Mutating a nanobody against precorrin-8X methylmutase

Our target is precorrin-8X methylmutase from Eubacteriales, with this sequence: MRQHTLPADIERTSMQIISEELSQQKIELAPENAAVVRRVIHTTADFEYAHTLRFTQNAVQYGVDSLKRGNTIVTDTNMALAGISKPSLAALDATAQCFMADPQVAATAKRQGTTRAVASMQYAAQVCPNAIFAVGNAPTALLALCDLLEQNVLRPALVIAVPVGFVNVVESKEKVFSACLARNIPCIAAMGRKGGSTVAAAICNALLYTATGRLDPAARGWQG

Our starting nanobody, numbered straight along the chain and not by an antibody scheme, is: DVQLVESGGGLVQAGGSLRLSCAASGFTFSSYAMYWGRQAPGKGREWVSGIAAGSNMTAYASSVKGRFTISRDNAKNTLYLQMNNLKPEDTALYYCAKNHDKYSNELYWGQGTQVTVSS

Predicted starting complex, target first:
Amino acid sequence: MRQHTLPADIERTSMQIISEELSQQKIELAPENAAVVRRVIHTTADFEYAHTLRFTQNAVQYGVDSLKRGNTIVTDTNMALAGISKPSLAALDATAQCFMADPQVAATAKRQGTTRAVASMQYAAQVCPNAIFAVGNAPTALLALCDLLEQNVLRPALVIAVPVGFVNVVESKEKVFSACLARNIPCIAAMGRKGGSTVAAAICNALLYTATGRLDPAARGWQG
Amino acid sequence: DVQLVESGGGLVQAGGSLRLSCAASGFTFSSYAMYWGRQAPGKGREWVSGIAAGSNMTAYASSVKGRFTISRDNAKNTLYLQMNNLKPEDTALYYCAKNHDKYSNELYWGQGTQVTVSS
Repeated sequence: MRQHTLPADIERTSMQIISEELSQQKIELAPENAAVVRRVIHTTADFEYAHTLRFTQNAVQYGVDSLKRGNTIVTDTNMALAGISKPSLAALDATAQCFMADPQVAATAKRQGTTRAVASMQYAAQVCPNAIFAVGNAPTALLALCDLLEQNVLRPALVIAVPVGFVNVVESKEKVFSACLARNIPCIAAMGRKGGSTVAAAICNALLYTATGRLDPAARGWQG
Repeated sequence: DVQLVESGGGLVQAGGSLRLSCAASGFTFSSYAMYWGRQAPGKGREWVSGIAAGSNMTAYASSVKGRFTISRDNAKNTLYLQMNNLKPEDTALYYCAKNHDKYSNELYWGQGTQVTVSS
């Protein structure tokens, strides 16, 4: 089959294939979450995410509304940061940051005998306590977010909890999802061991494309 | 044992109105977003409308916006769809739906109620 060479044509074709495969598997997505779920499947080629992604009530709409107001996305990795659409951020006067390379974060981690992931979440609580937090790698970053939520020093607009791995990953996602529910904080989590920085970026881009009205026509669905 | 039972369908002339109901049982109704979908003969099922668990947000497909109104009564565990200015293109089997569990993306569908709009 001849494929288009332009990235937009490849993405439209991929989204059509995904929609057809979901239909063949008799998977019908909740309309408000469909743009996020499809983009994660597009990025990973893994239909299991249709089953494992969990959303608190209205999580996608809260994330979209926050970005429309020019909020900040905080990532736990530079890889996730690099994957987030810069043109979409600029269109909304929104920003994205990763504090892992910040000298103050490194110094704090050394002084306290903790990881940079933990120290970066503590720093983010000081400088952007209402940000969207996108965690694609470090379960310790999620556990740190839970502690900060319990201290009432952080009130995120949305938590995206999608680390990948075998050690403390499943538990940290379940813990942060429960902590967010208890505090009426919007949360999107990829339950189980799957996730990653690319998944974190894909979710952010789905929110950004929704916020800017730049969704591909083939991915049309519910707009809240 | 989750049950969603749709009612209120029937035959109506173009320009007319119908009100659909969906009686829900076997789960905490007030905790779930609820949806209406429809399936015309020989076509796939399409989303029509949705309403948040708290009733504070609604959404509609472009083909029905301004004509249909979704609502819910959490005390009666009932979802409604008020359909005004009906068109022959609205002829379909109408289903209500909920998420399989309140945080999942997959939908559980009722049995449906037939709406037939004559010209």

Every structure and every change in binding here is a prediction, and none has been measured.

Let's begin with Y35A. Tyr35, in the nanobody's CDR1, rests against the target's Pro31 and Glu32 and makes a hydrogen bond to that glutamate. The mutation is predicted to diminish binding, and the model no longer places the nanobody with confidence. Alanine has neither a ring to lay against a proline nor a hydroxyl to offer a carboxylate, which probably explains the loss. The starting sequence remains the parent, the best design so far and the one we build on.

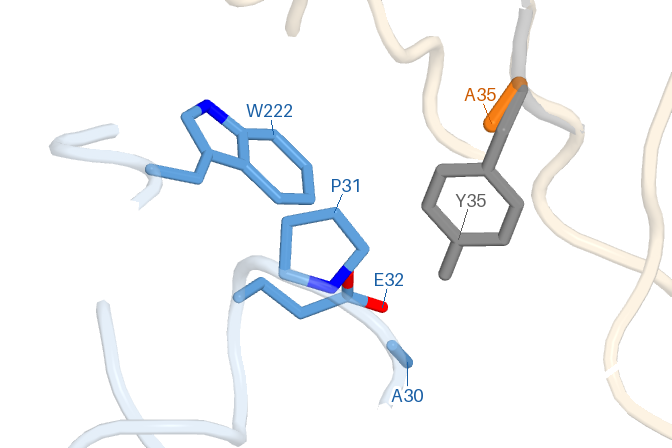
Y35A is laid onto the parent's pose, with the old side chain in gray, the new one in orange, and the target's Ala30, Pro31, Glu32 and Trp222 in blue. Only one of the repeated predictions is pictured each time, with dashes for its possible hydrogen bonds; the discussion ignores those that don't recur across predictions.

Now to CDR3, with D101Y+Y103D. The binder's Asp101 forms a salt bridge with the target's Arg54. Tyr103 lies against the target's Arg54, Phe55, Thr56, Phe177 and Leu181, and its backbone hydrogen-bonds to that of Phe55. This design is predicted to bind worse, and it gives no reliable structure to inspect. We have removed both a charge partner and a ring that covers a largely hydrophobic patch, and either could be responsible.

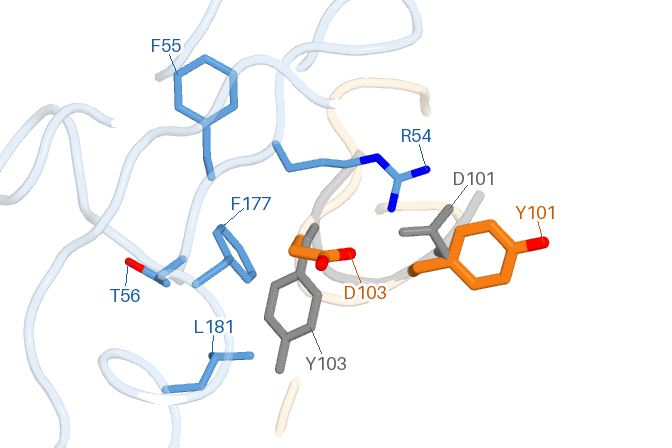
D101Y+Y103D is shown with the target's Arg54, Phe55, Thr56, Phe177 and Leu181.

What about L107F? Leu107, also in CDR3, touches the target's Leu29 and Ala30 and shares a backbone hydrogen bond with its Glu28. The prediction is for diminished binding, with the arrangement of the complex left uncertain. Phenylalanine is still hydrophobic, so the trouble may be shape: a broad, rigid ring may not fit where two backbones come so close.

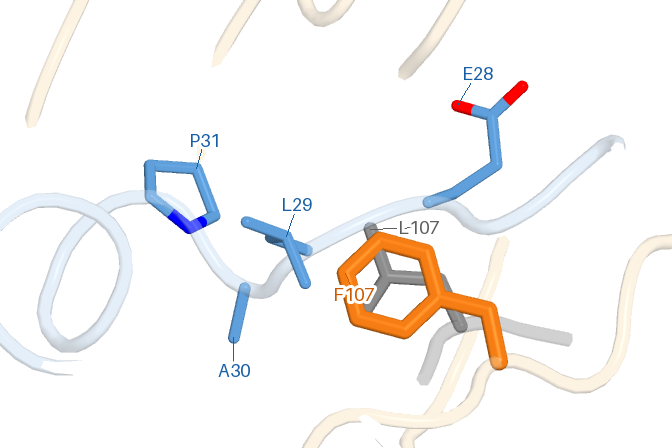
L107F appears beside the target's Glu28, Leu29, Ala30 and Pro31.

Y35I+L107Y changes two binder residues along one stretch of the target, the tyrosine on Pro31 and Glu32 and the leucine on Leu29 and Ala30. Together they are predicted to diminish binding. There are no trustworthy new contacts to read, and we can't divide the blame. Isoleucine cannot replace the tyrosine's hydrogen bond, while a ring at 107 may crowd the backbones, as we suspected for phenylalanine.

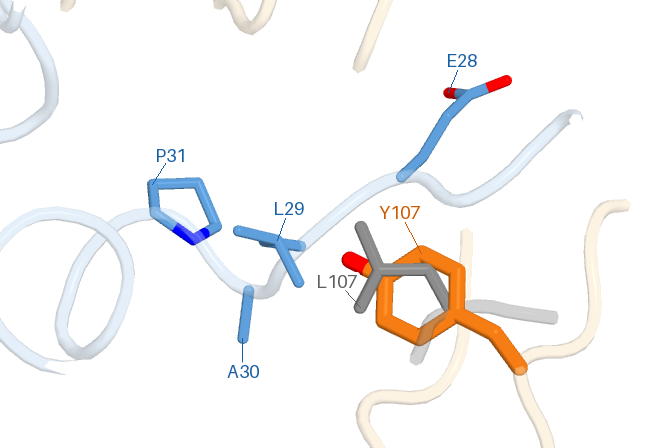
L107Y is overlaid on the parent's pose near the target's Glu28 through Pro31.

Next consider N105W+E106D. The binder's Asn105 hydrogen-bonds to the target's Asn33 and to the backbone of Ala50 and Leu53. It also pairs backbone to backbone with Ala30 and nestles against Val37 and Phe55. Its neighbor Glu106 leans on the target's His51 and hydrogen-bonds to it. The design is predicted to bind worse, and no dependable pose emerges. Tryptophan seems too bulky for the asparagine's niche, though the shorter acid at 106 might also fall short of His51.

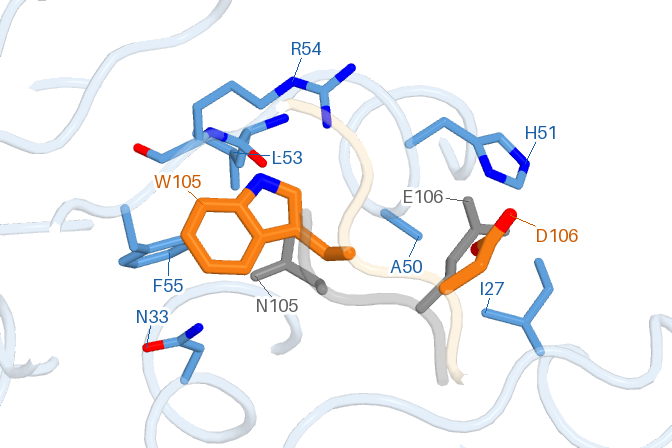
N105W+E106D is superimposed on the parent's pose, among target residues including Asn33, Ala50, His51, Leu53 and Phe55.

With Y103W we exchange one aromatic for another, at the binder position that spans the target's Arg54, Phe55, Thr56, Phe177 and Leu181. This is predicted to diminish binding, and the model is unsure where the nanobody sits. Being aromatic is apparently not enough. Perhaps the larger indole cannot settle onto this patch while the backbone keeps its bond to Phe55.

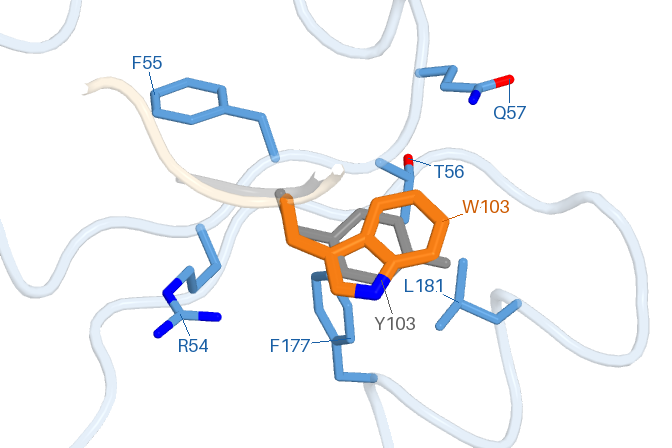
Y103W is seen with the target's Arg54 through Gln57, Phe177 and Leu181.

Y103T+S104N replaces that same tyrosine along with the binder's Ser104, which only grazes the target's Leu53 and Arg54. Predicted binding is worse than the parent's, again without a credible complex. Threonine would cover much less of the hydrophobic patch than tyrosine does, but the asparagine may contribute to the loss too.

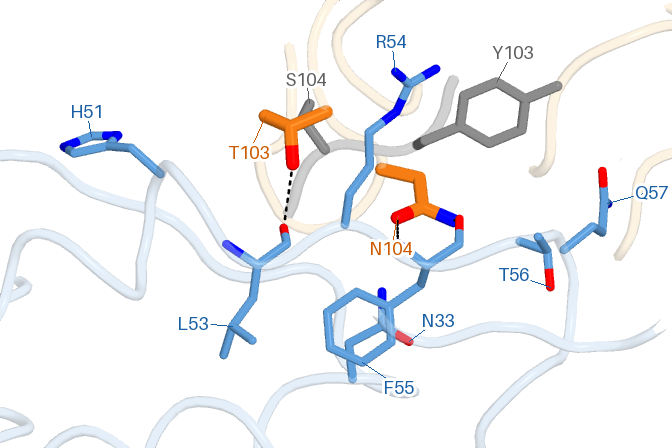
Y103T+S104N is drawn with target residues including Leu53, Arg54, Phe55 and Thr56.

Let's turn to CDR2 and A53P+N56S. The binder's Ala53 brushes the target's Gln57, and Asn56 has no lasting contact with the target. The pair is predicted to leave binding about the same. Pro53 still just brushes Gln57 and Ser56 finds no steady partner, so presumably little is gained or lost. We keep the parent.

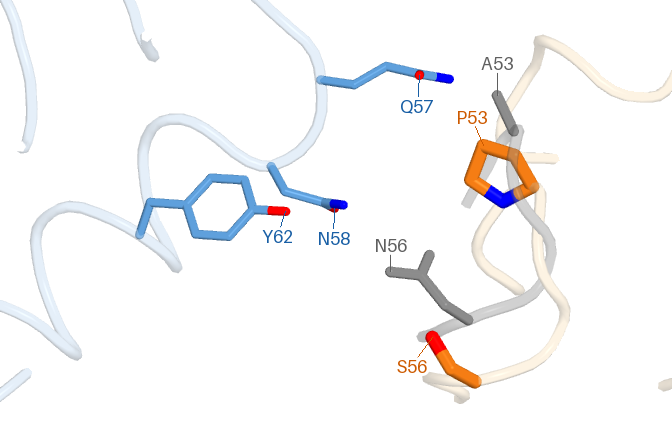
A53P+N56S is shown near the target's Gln57, Asn58 and Tyr62.

In G54A+L107R, we change the binder's Gly54, which makes no consistent target contact, and Leu107, which sits on the target's Leu29 and Ala30. This design is predicted to bind worse, and its pose is too uncertain to interpret. A long, charged arginine seems a poor match for a small nonpolar surface. That would fit the other replacements of Leu107, although losing a flexible glycine in CDR2 could matter as well.

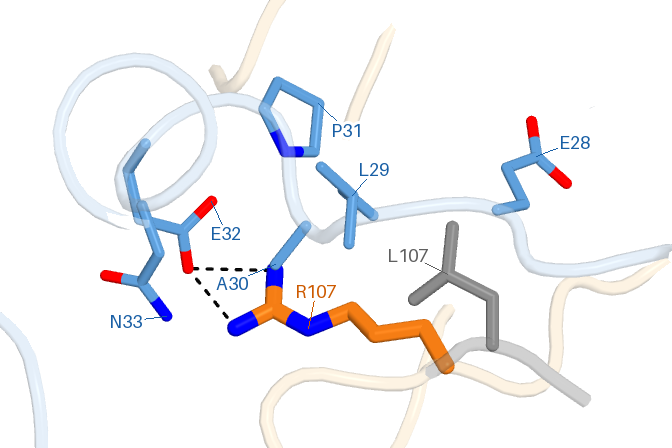
L107R appears alongside the target's Glu28 through Asn33.

Now take N99T. Asn99 lies near the beginning of CDR3 and makes only glancing contact with the target's Ala30. The mutation is predicted to boost binding greatly, and this design becomes the parent. Thr99 itself touches Ala30 just as lightly. Elsewhere, the binder's Glu106 gains contact with the target's Ile27, while Asp101 loses its salt bridge to Arg54. Those contacts don't explain so large a gain. One possibility is that the beta-branched threonine helps hold CDR3 in a shape that suits the target.

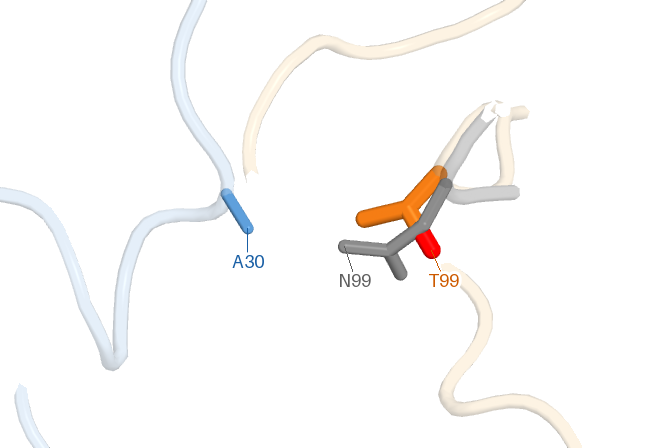
N99T is shown with the target's Ala30.

On this new parent we try N105M, replacing the asparagine that hydrogen-bonds to the target's Asn33 and nearby backbone while touching Val37 and Phe55. It is predicted to bind far worse, and the model cannot settle on a complex. Methionine might suit the hydrophobic neighbors, but it has no amide to donate and accept hydrogen bonds. Since this mutation stands alone, we can infer that Asn105 matters, probably because it satisfies polar groups in a snug site.

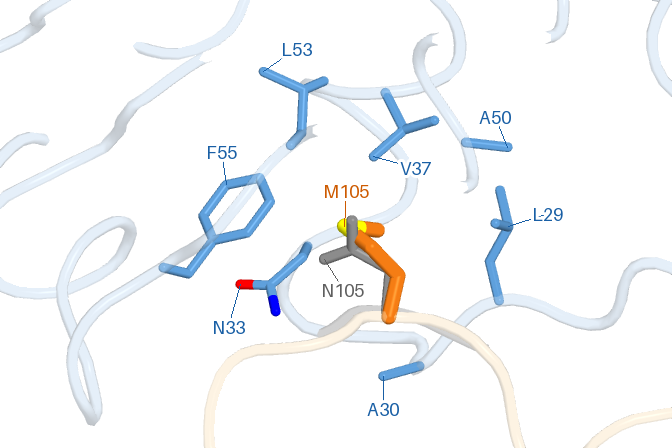
N105M is drawn among the target's Leu29, Ala30, Asn33, Val37, Ala50, Leu53 and Phe55.

Next comes A52Q+E106V. In the parent, Ala52 of CDR2 rests on the target's Trp222, and Glu106 lies against the target's Ile27 and His51, with a hydrogen bond to the histidine. The design is predicted to bind better, so both mutations join N99T in the parent. Gln52 lightly touches the target's Gln57 and Asn58, Val106 keeps Ile27 but gives up His51, and the salt bridge from Asp101 to Arg54 returns. Valine may be a more natural partner for isoleucine than a charged glutamate is, but we can't credit either mutation separately.

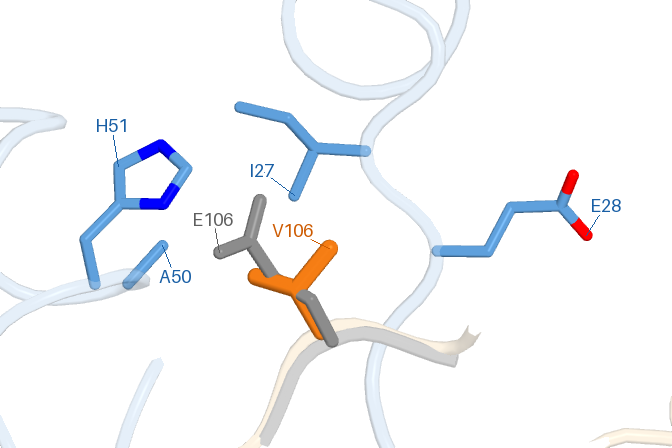
E106V is seen with the target's Ile27, Glu28, Ala50 and His51.

What happens with Y103D by itself? In the current parent, Tyr103 contacts the target's Arg54, Phe55, Phe177 and Leu181 and has its backbone bond to Phe55. The mutation is predicted to diminish binding, so we don't carry it forward. Asp103 keeps the backbone bond, still touches Arg54 and Phe177, and forms a salt bridge with the arginine. But the packing against Phe55 and Leu181 is gone, and Asp101 loses its own bridge. We seem to have traded one salt bridge for another while giving up hydrophobic contact.

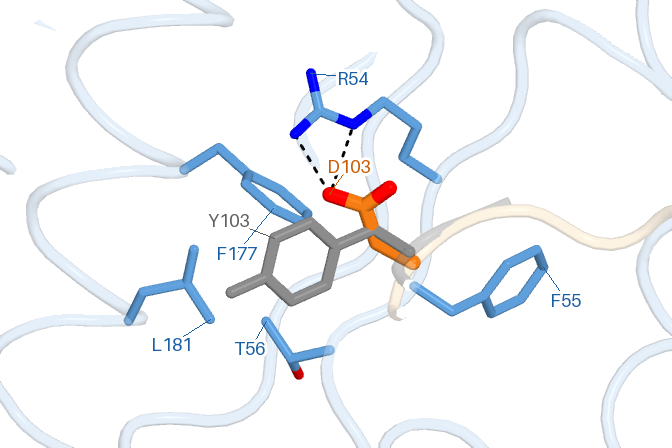
Y103D is shown beside the target's Arg54, Phe55, Thr56, Phe177 and Leu181.

Now consider A53T+D101E. The binder's Ala53 scarcely reaches the target's Gln57, and Asp101 is paired with the target's Arg54. These mutations are predicted to boost binding, and we keep both. Thr53 hydrogen-bonds to Gln57, and Glu101 preserves the salt bridge. Other binder residues now pack against the target as well: Gln52 on Gln57, Ser104 on Arg54 and Val106 on His51. The hydroxyl may supply a bond that neither alanine nor proline could, and the longer acid may reach the arginine more comfortably. Either or both could account for the gain.

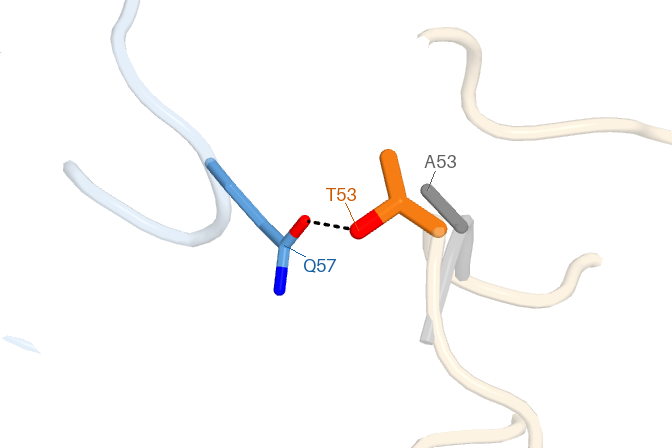
A53T appears with the target's Gln57.

That makes the best design A52Q+A53T+N99T+D101E+E106V, which has a confidently modelled interface and is predicted to bind far better than the start. Its sequence is: DVQLVESGGGLVQAGGSLRLSCAASGFTFSSYAMYWGRQAPGKGREWVSGIQTGSNMTAYASSVKGRFTISRDNAKNTLYLQMNNLKPEDTALYYCAKTHEKYSNVLYWGQGTQVTVSS

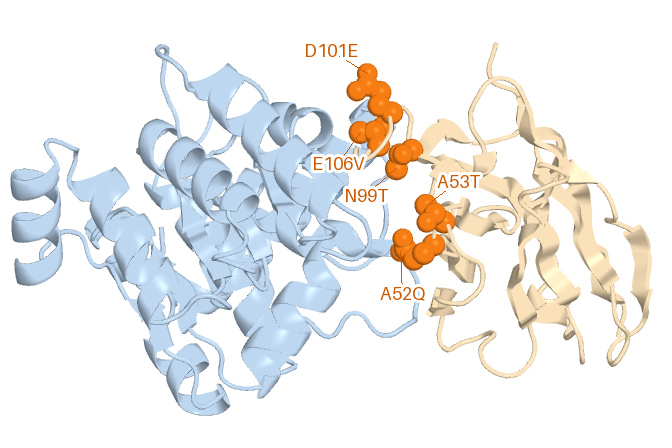
The whole final complex is shown with the target in pale blue, the binder in pale orange, and the side chains that differ from the start as orange spheres.

So what does this target want from a binder? The predictions favor keeping a core of CDR3 contacts: tyrosine at 103 over the target's Phe55, Phe177 and Leu181, asparagine at 105 bonding to its Asn33 and backbone, and leucine at 107 against its Leu29 and Ala30. Each also pairs its backbone with the target's. Outside that loop, they favor tyrosine at 35 against the target's Pro31 and Glu32. The framework's Arg45 and Trp109 hold the target's Glu28, though no design tests them.

Around that core, the predictions favor threonine at 99, the largest gain, for reasons the contacts don't reveal. They also favor two pairs: glutamine at 52 with valine at 106, and threonine at 53 with glutamate at 101. These put polar groups by the target's Gln57 and Asn58, a small hydrophobic side chain by Ile27, and an acid by Arg54. They disfavor trimming Tyr35 to alanine, putting tryptophan or a small polar residue at 103, replacing the amide at 105 with hydrophobic bulk, and placing a ring or an arginine at 107, though some of those were seen only in pairs. Here the predicted gains come from leaving the closely fitted residues in place and adjusting the ones around them.